Side-chain changes in a minibinder against a bacterial GNAT acetyltransferase

The target is a bacterial acetyltransferase (GNAT) domain-containing protein.

Target sequence: MGRLIPPEPLSPAHCVGNFDCGITSLNLWIRHQALKNEASGASRTFVVCQENEVVAYYALATGSIIRQKAPGKIRRAMPDPIPVMVLGRLAVALGTQGGGLGGGLLKDAILRTYNVSLQVGVRALLAHALSEDAKAFYLRHGFIESPIEPMTLMLNLQEVQNTLEKNIHG

Starting binder sequence: DDILEEFGLGPKQVKTRSARLARIDELLAERIGPRRVARMTPEQKIEFFKQMVKFDFGEEYDEEEEEAAAQ

Predicted structure:
Amino acid sequence: MGRLIPPEPLSPAHCVGNFDCGITSLNLWIRHQALKNEASGASRTFVVCQENEVVAYYALATGSIIRQKAPGKIRRAMPDPIPVMVLGRLAVALGTQGGGLGGGLLKDAILRTYNVSLQVGVRALLAHALSEDAKAFYLRHGFIESPIEPMTLMLNLQEVQNTLEKNIHG
Amino acid sequence: DDILEEFGLGPKQVKTRSARLARIDELLAERIGPRRVARMTPEQKIEFFKQMVKFDFGEEYDEEEEEAAAQ
Repeated sequence: MGRLIPPEPLSPAHCVGNFDCGITSLNLWIRHQALKNEASGASRTFVVCQENEVVAYYALATGSIIRQKAPGKIRRAMPDPIPVMVLGRLAVALGTQGGGLGGGLLKDAILRTYNVSLQVGVRALLAHALSEDAKAFYLRHGFIESPIEPMTLMLNLQEVQNTLEKNIHG
Repeated sequence: DDILEEFGLGPKQVKTRSARLARIDELLAERIGPRRVARMTPEQKIEFFKQMVKFDFGEEYDEEEEEAAAQ
């Protein structure tokens, strides 16, 4: 049985060449760009491996959003633009989809972002949903819509404990 | 070596504007869904794809933009 290793920072030792989540741009990104971004500091990539093969990944980078894009609870008492962490990519290999790995990966990203927010100013974790299924996935995990960009979703880091309790009970 | 060749958009892989647009159509459909792509103009599809590549890979399209604009 191939055991899944908890999410860990991407390194050159990880095998990415066969990664296939069904989306060409995400397959090419982990194969060709992710390590370059690690080296330059443009993003940080975290991977789940099975038998030395990457089977899922997400990437984090800092960002900002204009106040009009944020819900009131997130925008209150914040500058313009609002500092955020961007979940730029989250991908799961076709062979491992449907097993809850995506949710586990998202929970890891939320906790990691929350821990960063204890050290530097980050108000929310932001995701851009490119499909309705992706949007539903984020909504189930406590993300809320931008009032002006319905496919832009944000998780208020001040409510992380409540989000985790909802996911356990929901 | 060329990220466009990895997308199937190299000059030997797609030789006409029509073939290039058809490939971009496929690539966008897998990422954002065919319904959303069907509502886009060719210019919107090209711009979305250019922004996706710039965001994902940091690549500039200056050479490819000049070739496309020369058509």

All structures and binding effects described here are computed, not measured.

The first candidate carries Q13->N, in a binder loop that has no lasting contact with the target. The model expects binding to fall relative to the starting design, which remains the reference. The variant cannot be placed reliably on the target, and the contacts do not explain why.

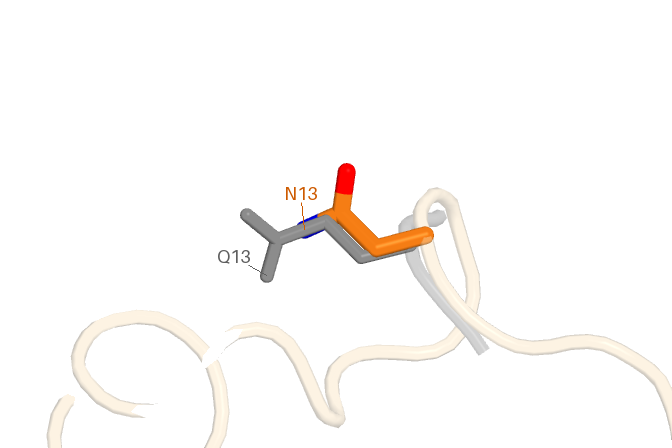
Q13->N overlaid on the reference pose, with the old side chain gray and the new one orange; target residues, blue in these close-ups, are too distant to appear. Only one of the repeated predictions is pictured each time, with dashes for its possible hydrogen bonds; the text follows the consensus of the predictions, so the two can differ.

M52->R replaces a methionine in the binder's fourth helix that rests against target S25. Given this mutation, the binder will likely bind much worse, and it is not kept. No dependable pose emerges. A flexible, nonpolar side chain probably fits here more easily than a charged one that is costly to shield from water.

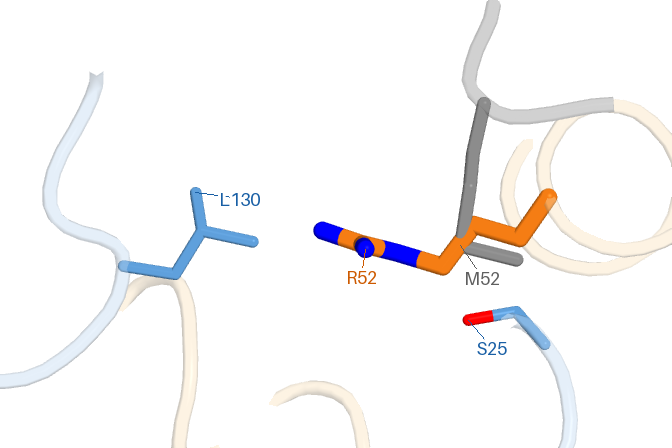
M52->R overlaid on the reference pose, with target S25 and L130.

R31->D alters a second-helix arginine that lies against target I23 and L130 and hydrogen-bonds to S25. The variant's predicted binding falls far short of the reference, with no trustworthy pose. Aspartate reverses the charge, lacks arginine's long aliphatic stem and cannot donate the same hydrogen bond, so it plausibly gives up both roles.

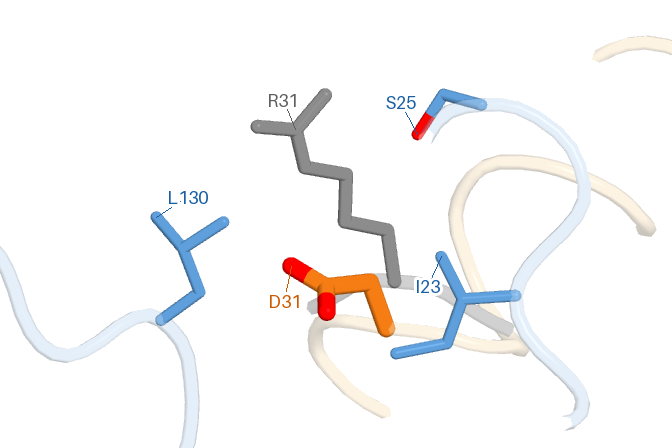
R31->D overlaid on the reference pose, with target I23, S25 and L130.

E30->S + R31->G + M52->F changes those two positions again, along with E30, which contacts target I23 and T24 and hydrogen-bonds to both the backbone and side chain of T24. If these mutations are made, the binder is predicted to bind far worse. Its placement is again uncertain. Serine and glycine probably lack the reach for the original contacts, although no single mutation can be blamed.

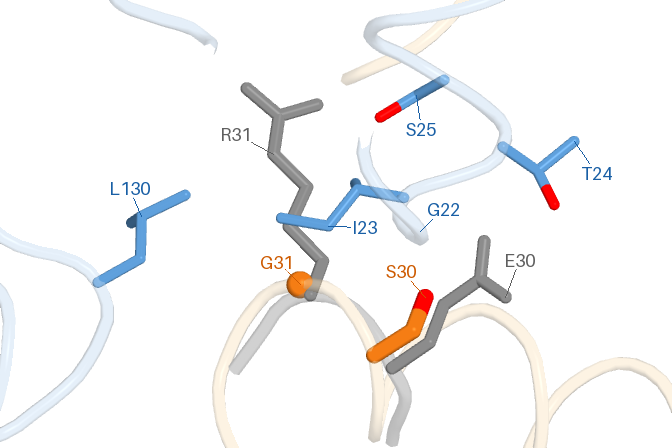
E30->S and R31->G overlaid on the reference pose, with target G22, I23, T24, S25 and L130.

For E59->I, at a binder loop position with no persistent target contact, the model expects binding to rise sharply. This candidate becomes the reference. I59 makes no steady contact either, so any benefit appears indirect. Removing a charge from this acidic stretch may help to settle the nearby interface residues D56 and F57.

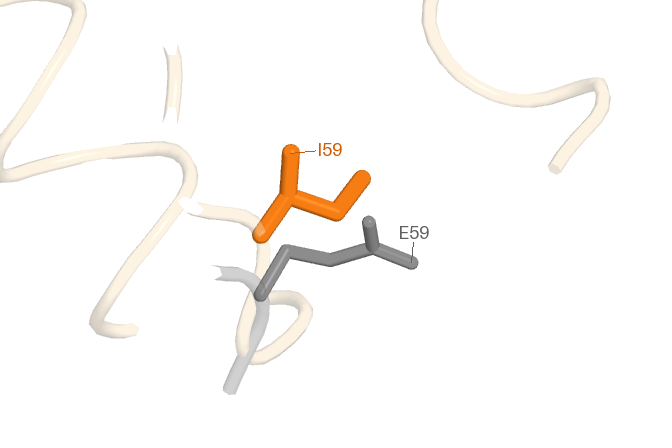
E59->I, with no target residue near enough to show.

D1->S changes the binder's N-terminal residue, which does not engage the target. With it, the binder will likely bind much as before, and the reference stands. Serine also stays clear of the target, consistent with a terminus that contributes little.

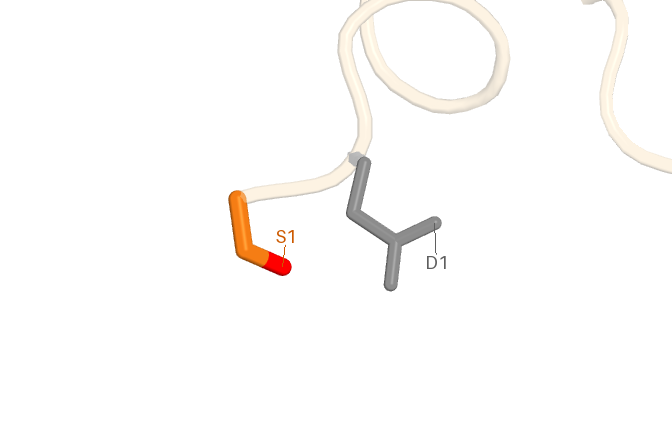
D1->S, with the reference binder overlaid on the new pose and no target residue in range.

F55->E replaces a fourth-helix phenylalanine that only grazes target R89 in the reference. The variant's predicted binding parallels the reference, and it is not adopted. Glutamate also just brushes R89 and forms no salt bridge despite the opposite charges, suggesting that the ring is dispensable here.

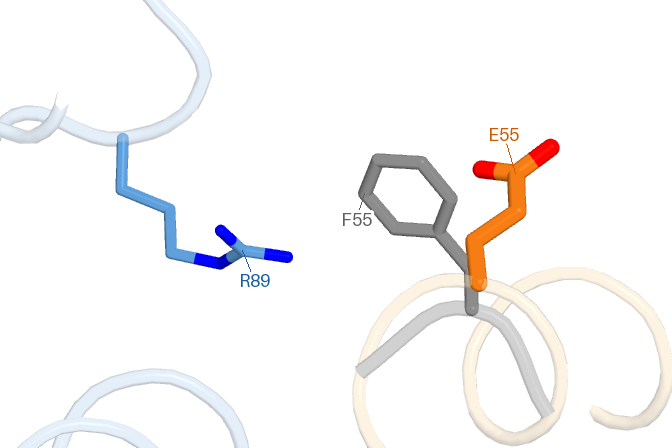
F55->E beside target R89.

R35->E reverses a charge in the binder's third helix, at a position without stable target contacts. If it is made, the binder is expected to bind about equally well, so the reference is unchanged. E35 likewise stays off the target, which probably explains the tolerance.

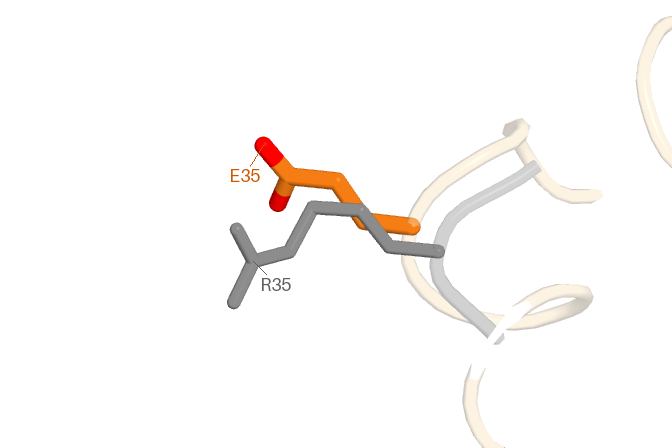
R35->E, with no target residue close by.

D1->S + F48->Y + E66->A combines mutations at the binder's N terminus and in its fourth and fifth helices, none at a residue in regular contact with the target. The model expects binding to rise, and all three enter the reference. Y48 now lightly touches target L130, while S1 and A66 stay out of contact. Since D1->S alone was neutral, the other two or the combination may be responsible, but one faint contact explains little.

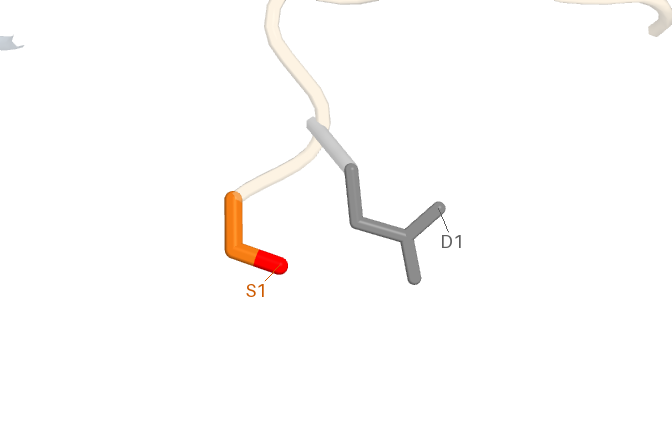
D1->S, with the previous reference overlaid on the new pose and no target residue in range.

L27->E + F55->Y + D56->N affects binder L27, which rests on target T24, the marginal F55, and D56, which forms a salt bridge with target R89 and a backbone hydrogen bond with W29. So altered, the binder will likely bind far worse, and the set is dropped. There is no reliable pose. Neutral asparagine cannot preserve the salt bridge, and glutamate puts a charge into a packing position; either could contribute.

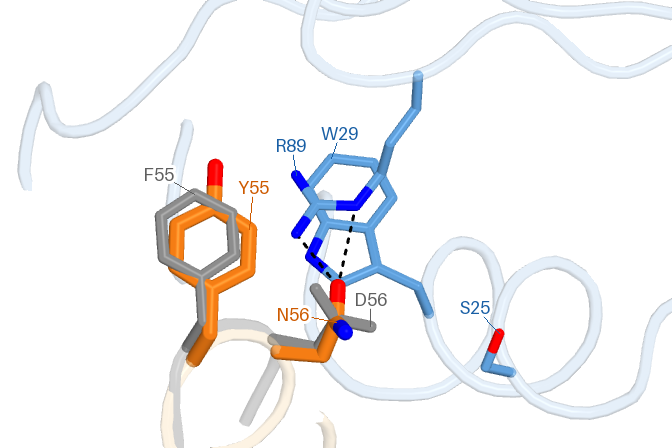
D56->N and F55->Y, with target S25, W29 and R89.

In I3->L + F7->M + R36->L, the original binder residues meet target H32 (I3), cover T24, S25 and L28 (F7), and skim L130 (R36). This variant is predicted to underperform the reference by a wide margin. Both leucines retain their predecessors' contacts, but M7 keeps only L28. Binder M52 also loses S25, while E6 gains a hydrogen bond to H32. The loss of the broad aromatic face at position 7 is a plausible cause, though it is not isolated.

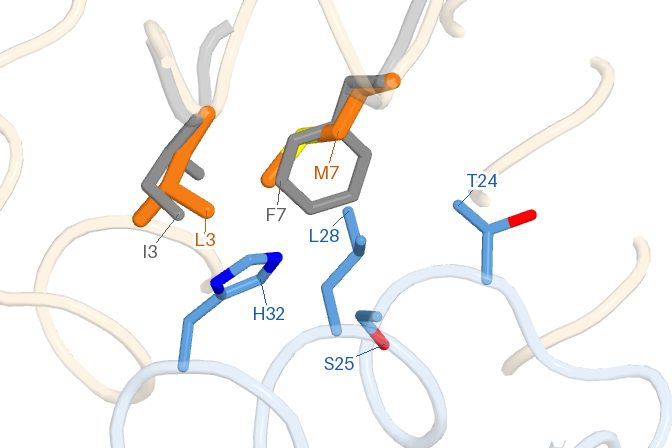
F7->M and I3->L, with target T24, S25, L28 and H32.

E6->D + I32->F + F57->L changes three binder residues that pack against the target: E6 on L28, I32 on L130, and F57 on L28, W29 and Q33. If these are made, predicted binding is much weaker, and none is retained. D6 keeps L28, F32 adds S131 to L130, and L57 trades Q33 for S25. Binder D56 gives up its W29 hydrogen bond for new ones to S25 and R89, while binder R31 loses its bond to S25 and M52 its packing there. The new contacts apparently do not compensate for disturbing this network.

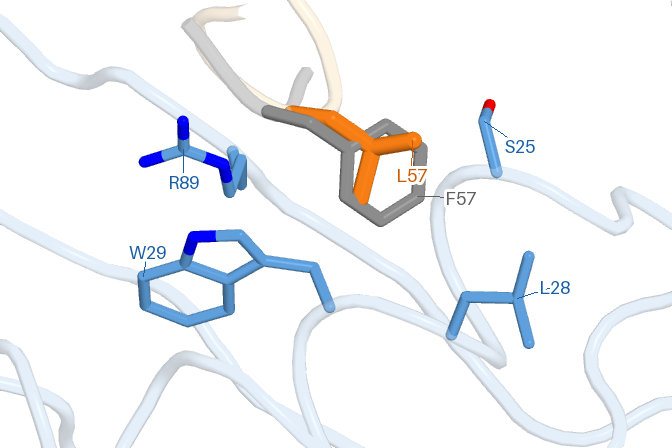
F57->L, with the reference binder overlaid on the new pose and target S25, L28, W29 and R89.

F7->H + E30->D + F57->K replaces both binder rings that meet target L28 and shortens the glutamate bonded to target T24. The model expects binding to fall steeply, leaving the reference in place. The binder adopts a different pose, in which H7 and K57 have no lasting contacts and D30 just reaches target R3. Polar replacements at the packing sites and a shorter hydrogen-bond partner probably undermine the original arrangement together.

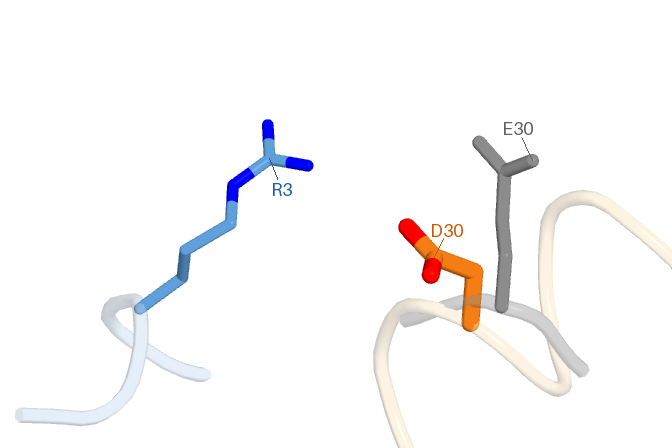
E30->D near target R3, with the reference binder overlaid on the new pose.

Q13->N is now applied to the current reference, where the glutamine still lies away from the target. The binder will likely bind no differently, and the mutation is not kept. N13 makes no steady contact. Its earlier predicted penalty therefore seems to depend on the surrounding sequence or on uncertainty in the model.

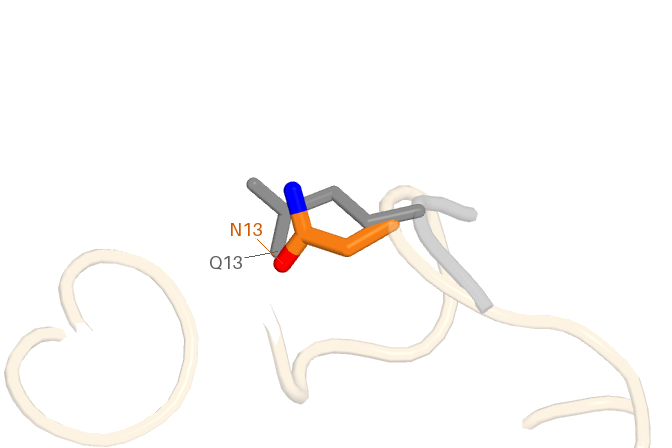
Q13->N, with no target residue near enough to draw.

E6->D + F7->M + M52->Y changes binder residues that contact target L28 (E6), T24, S25 and L28 (F7), and S25 (M52). The variant's predicted binding trails the reference badly. D6 keeps L28 and adds a hydrogen bond to H32, and Y52 still meets S25, but M7 again touches only L28. That recurring loss suggests phenylalanine suits position 7, although the other mutations may share responsibility.

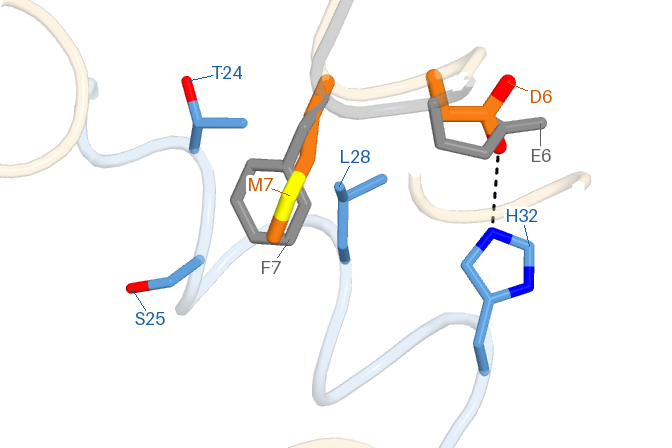
F7->M and E6->D, with target T24, S25, L28 and H32.

F55->E is revisited in the current reference, where F55 still barely reaches target R89. If it is made, the binder is predicted to bind better, and this candidate becomes the reference. E55 has no steady target contact, but binder E6 now packs against target H32 and hydrogen-bonds to it. Since the mutation was neutral earlier, the gain may reflect a small shift in pose that depends on the sequence background.

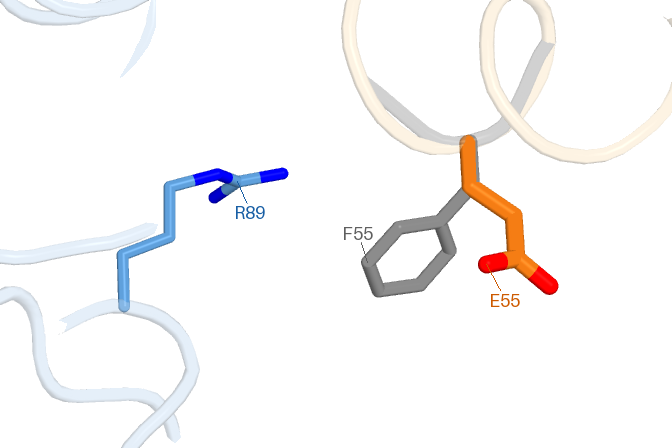
F55->E, with target R89.

The best design overall thus carries D1->S + F48->Y + F55->E + E59->I + E66->A. It has a confidently modelled interface and is predicted to bind far better than the starting design.

Final binder sequence: SDILEEFGLGPKQVKTRSARLARIDELLAERIGPRRVARMTPEQKIEYFKQMVKEDFGIEYDEEEAEAAAQ

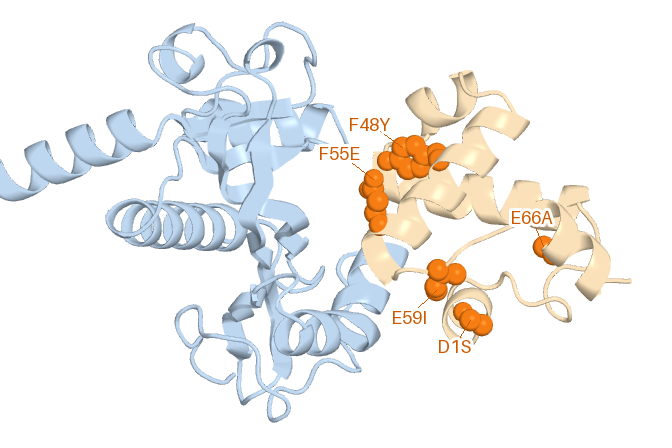
The final complex, with the target pale blue, the binder pale orange and the mutated side chains as orange spheres.

The predictions favor a binder that keeps nonpolar cover on the target's helical face: phenylalanine at position 7 over T24, S25 and L28, and at 57 over L28, W29 and Q33. Binder I3, L27, I32 and M52 add packing against target H32, T24, L130 and S25, respectively. The favored polar partners are long side chains at E30 and R31, bonding to target T24 and S25, aspartate at 56 pairing with R89, and glutamate at 6 reaching H32. Evidence is most direct for R31 and M52, since the others changed only in combinations.

The predictions argue against aspartate at 31, arginine at 52, and sets of mutations that remove the two phenylalanines or shorten E30. An extra hydrogen bond does not by itself offset lost packing. The predicted gains all come from outside the main contacts, most clearly from isoleucine at 59, so the favored course is to preserve the interface and vary its surroundings.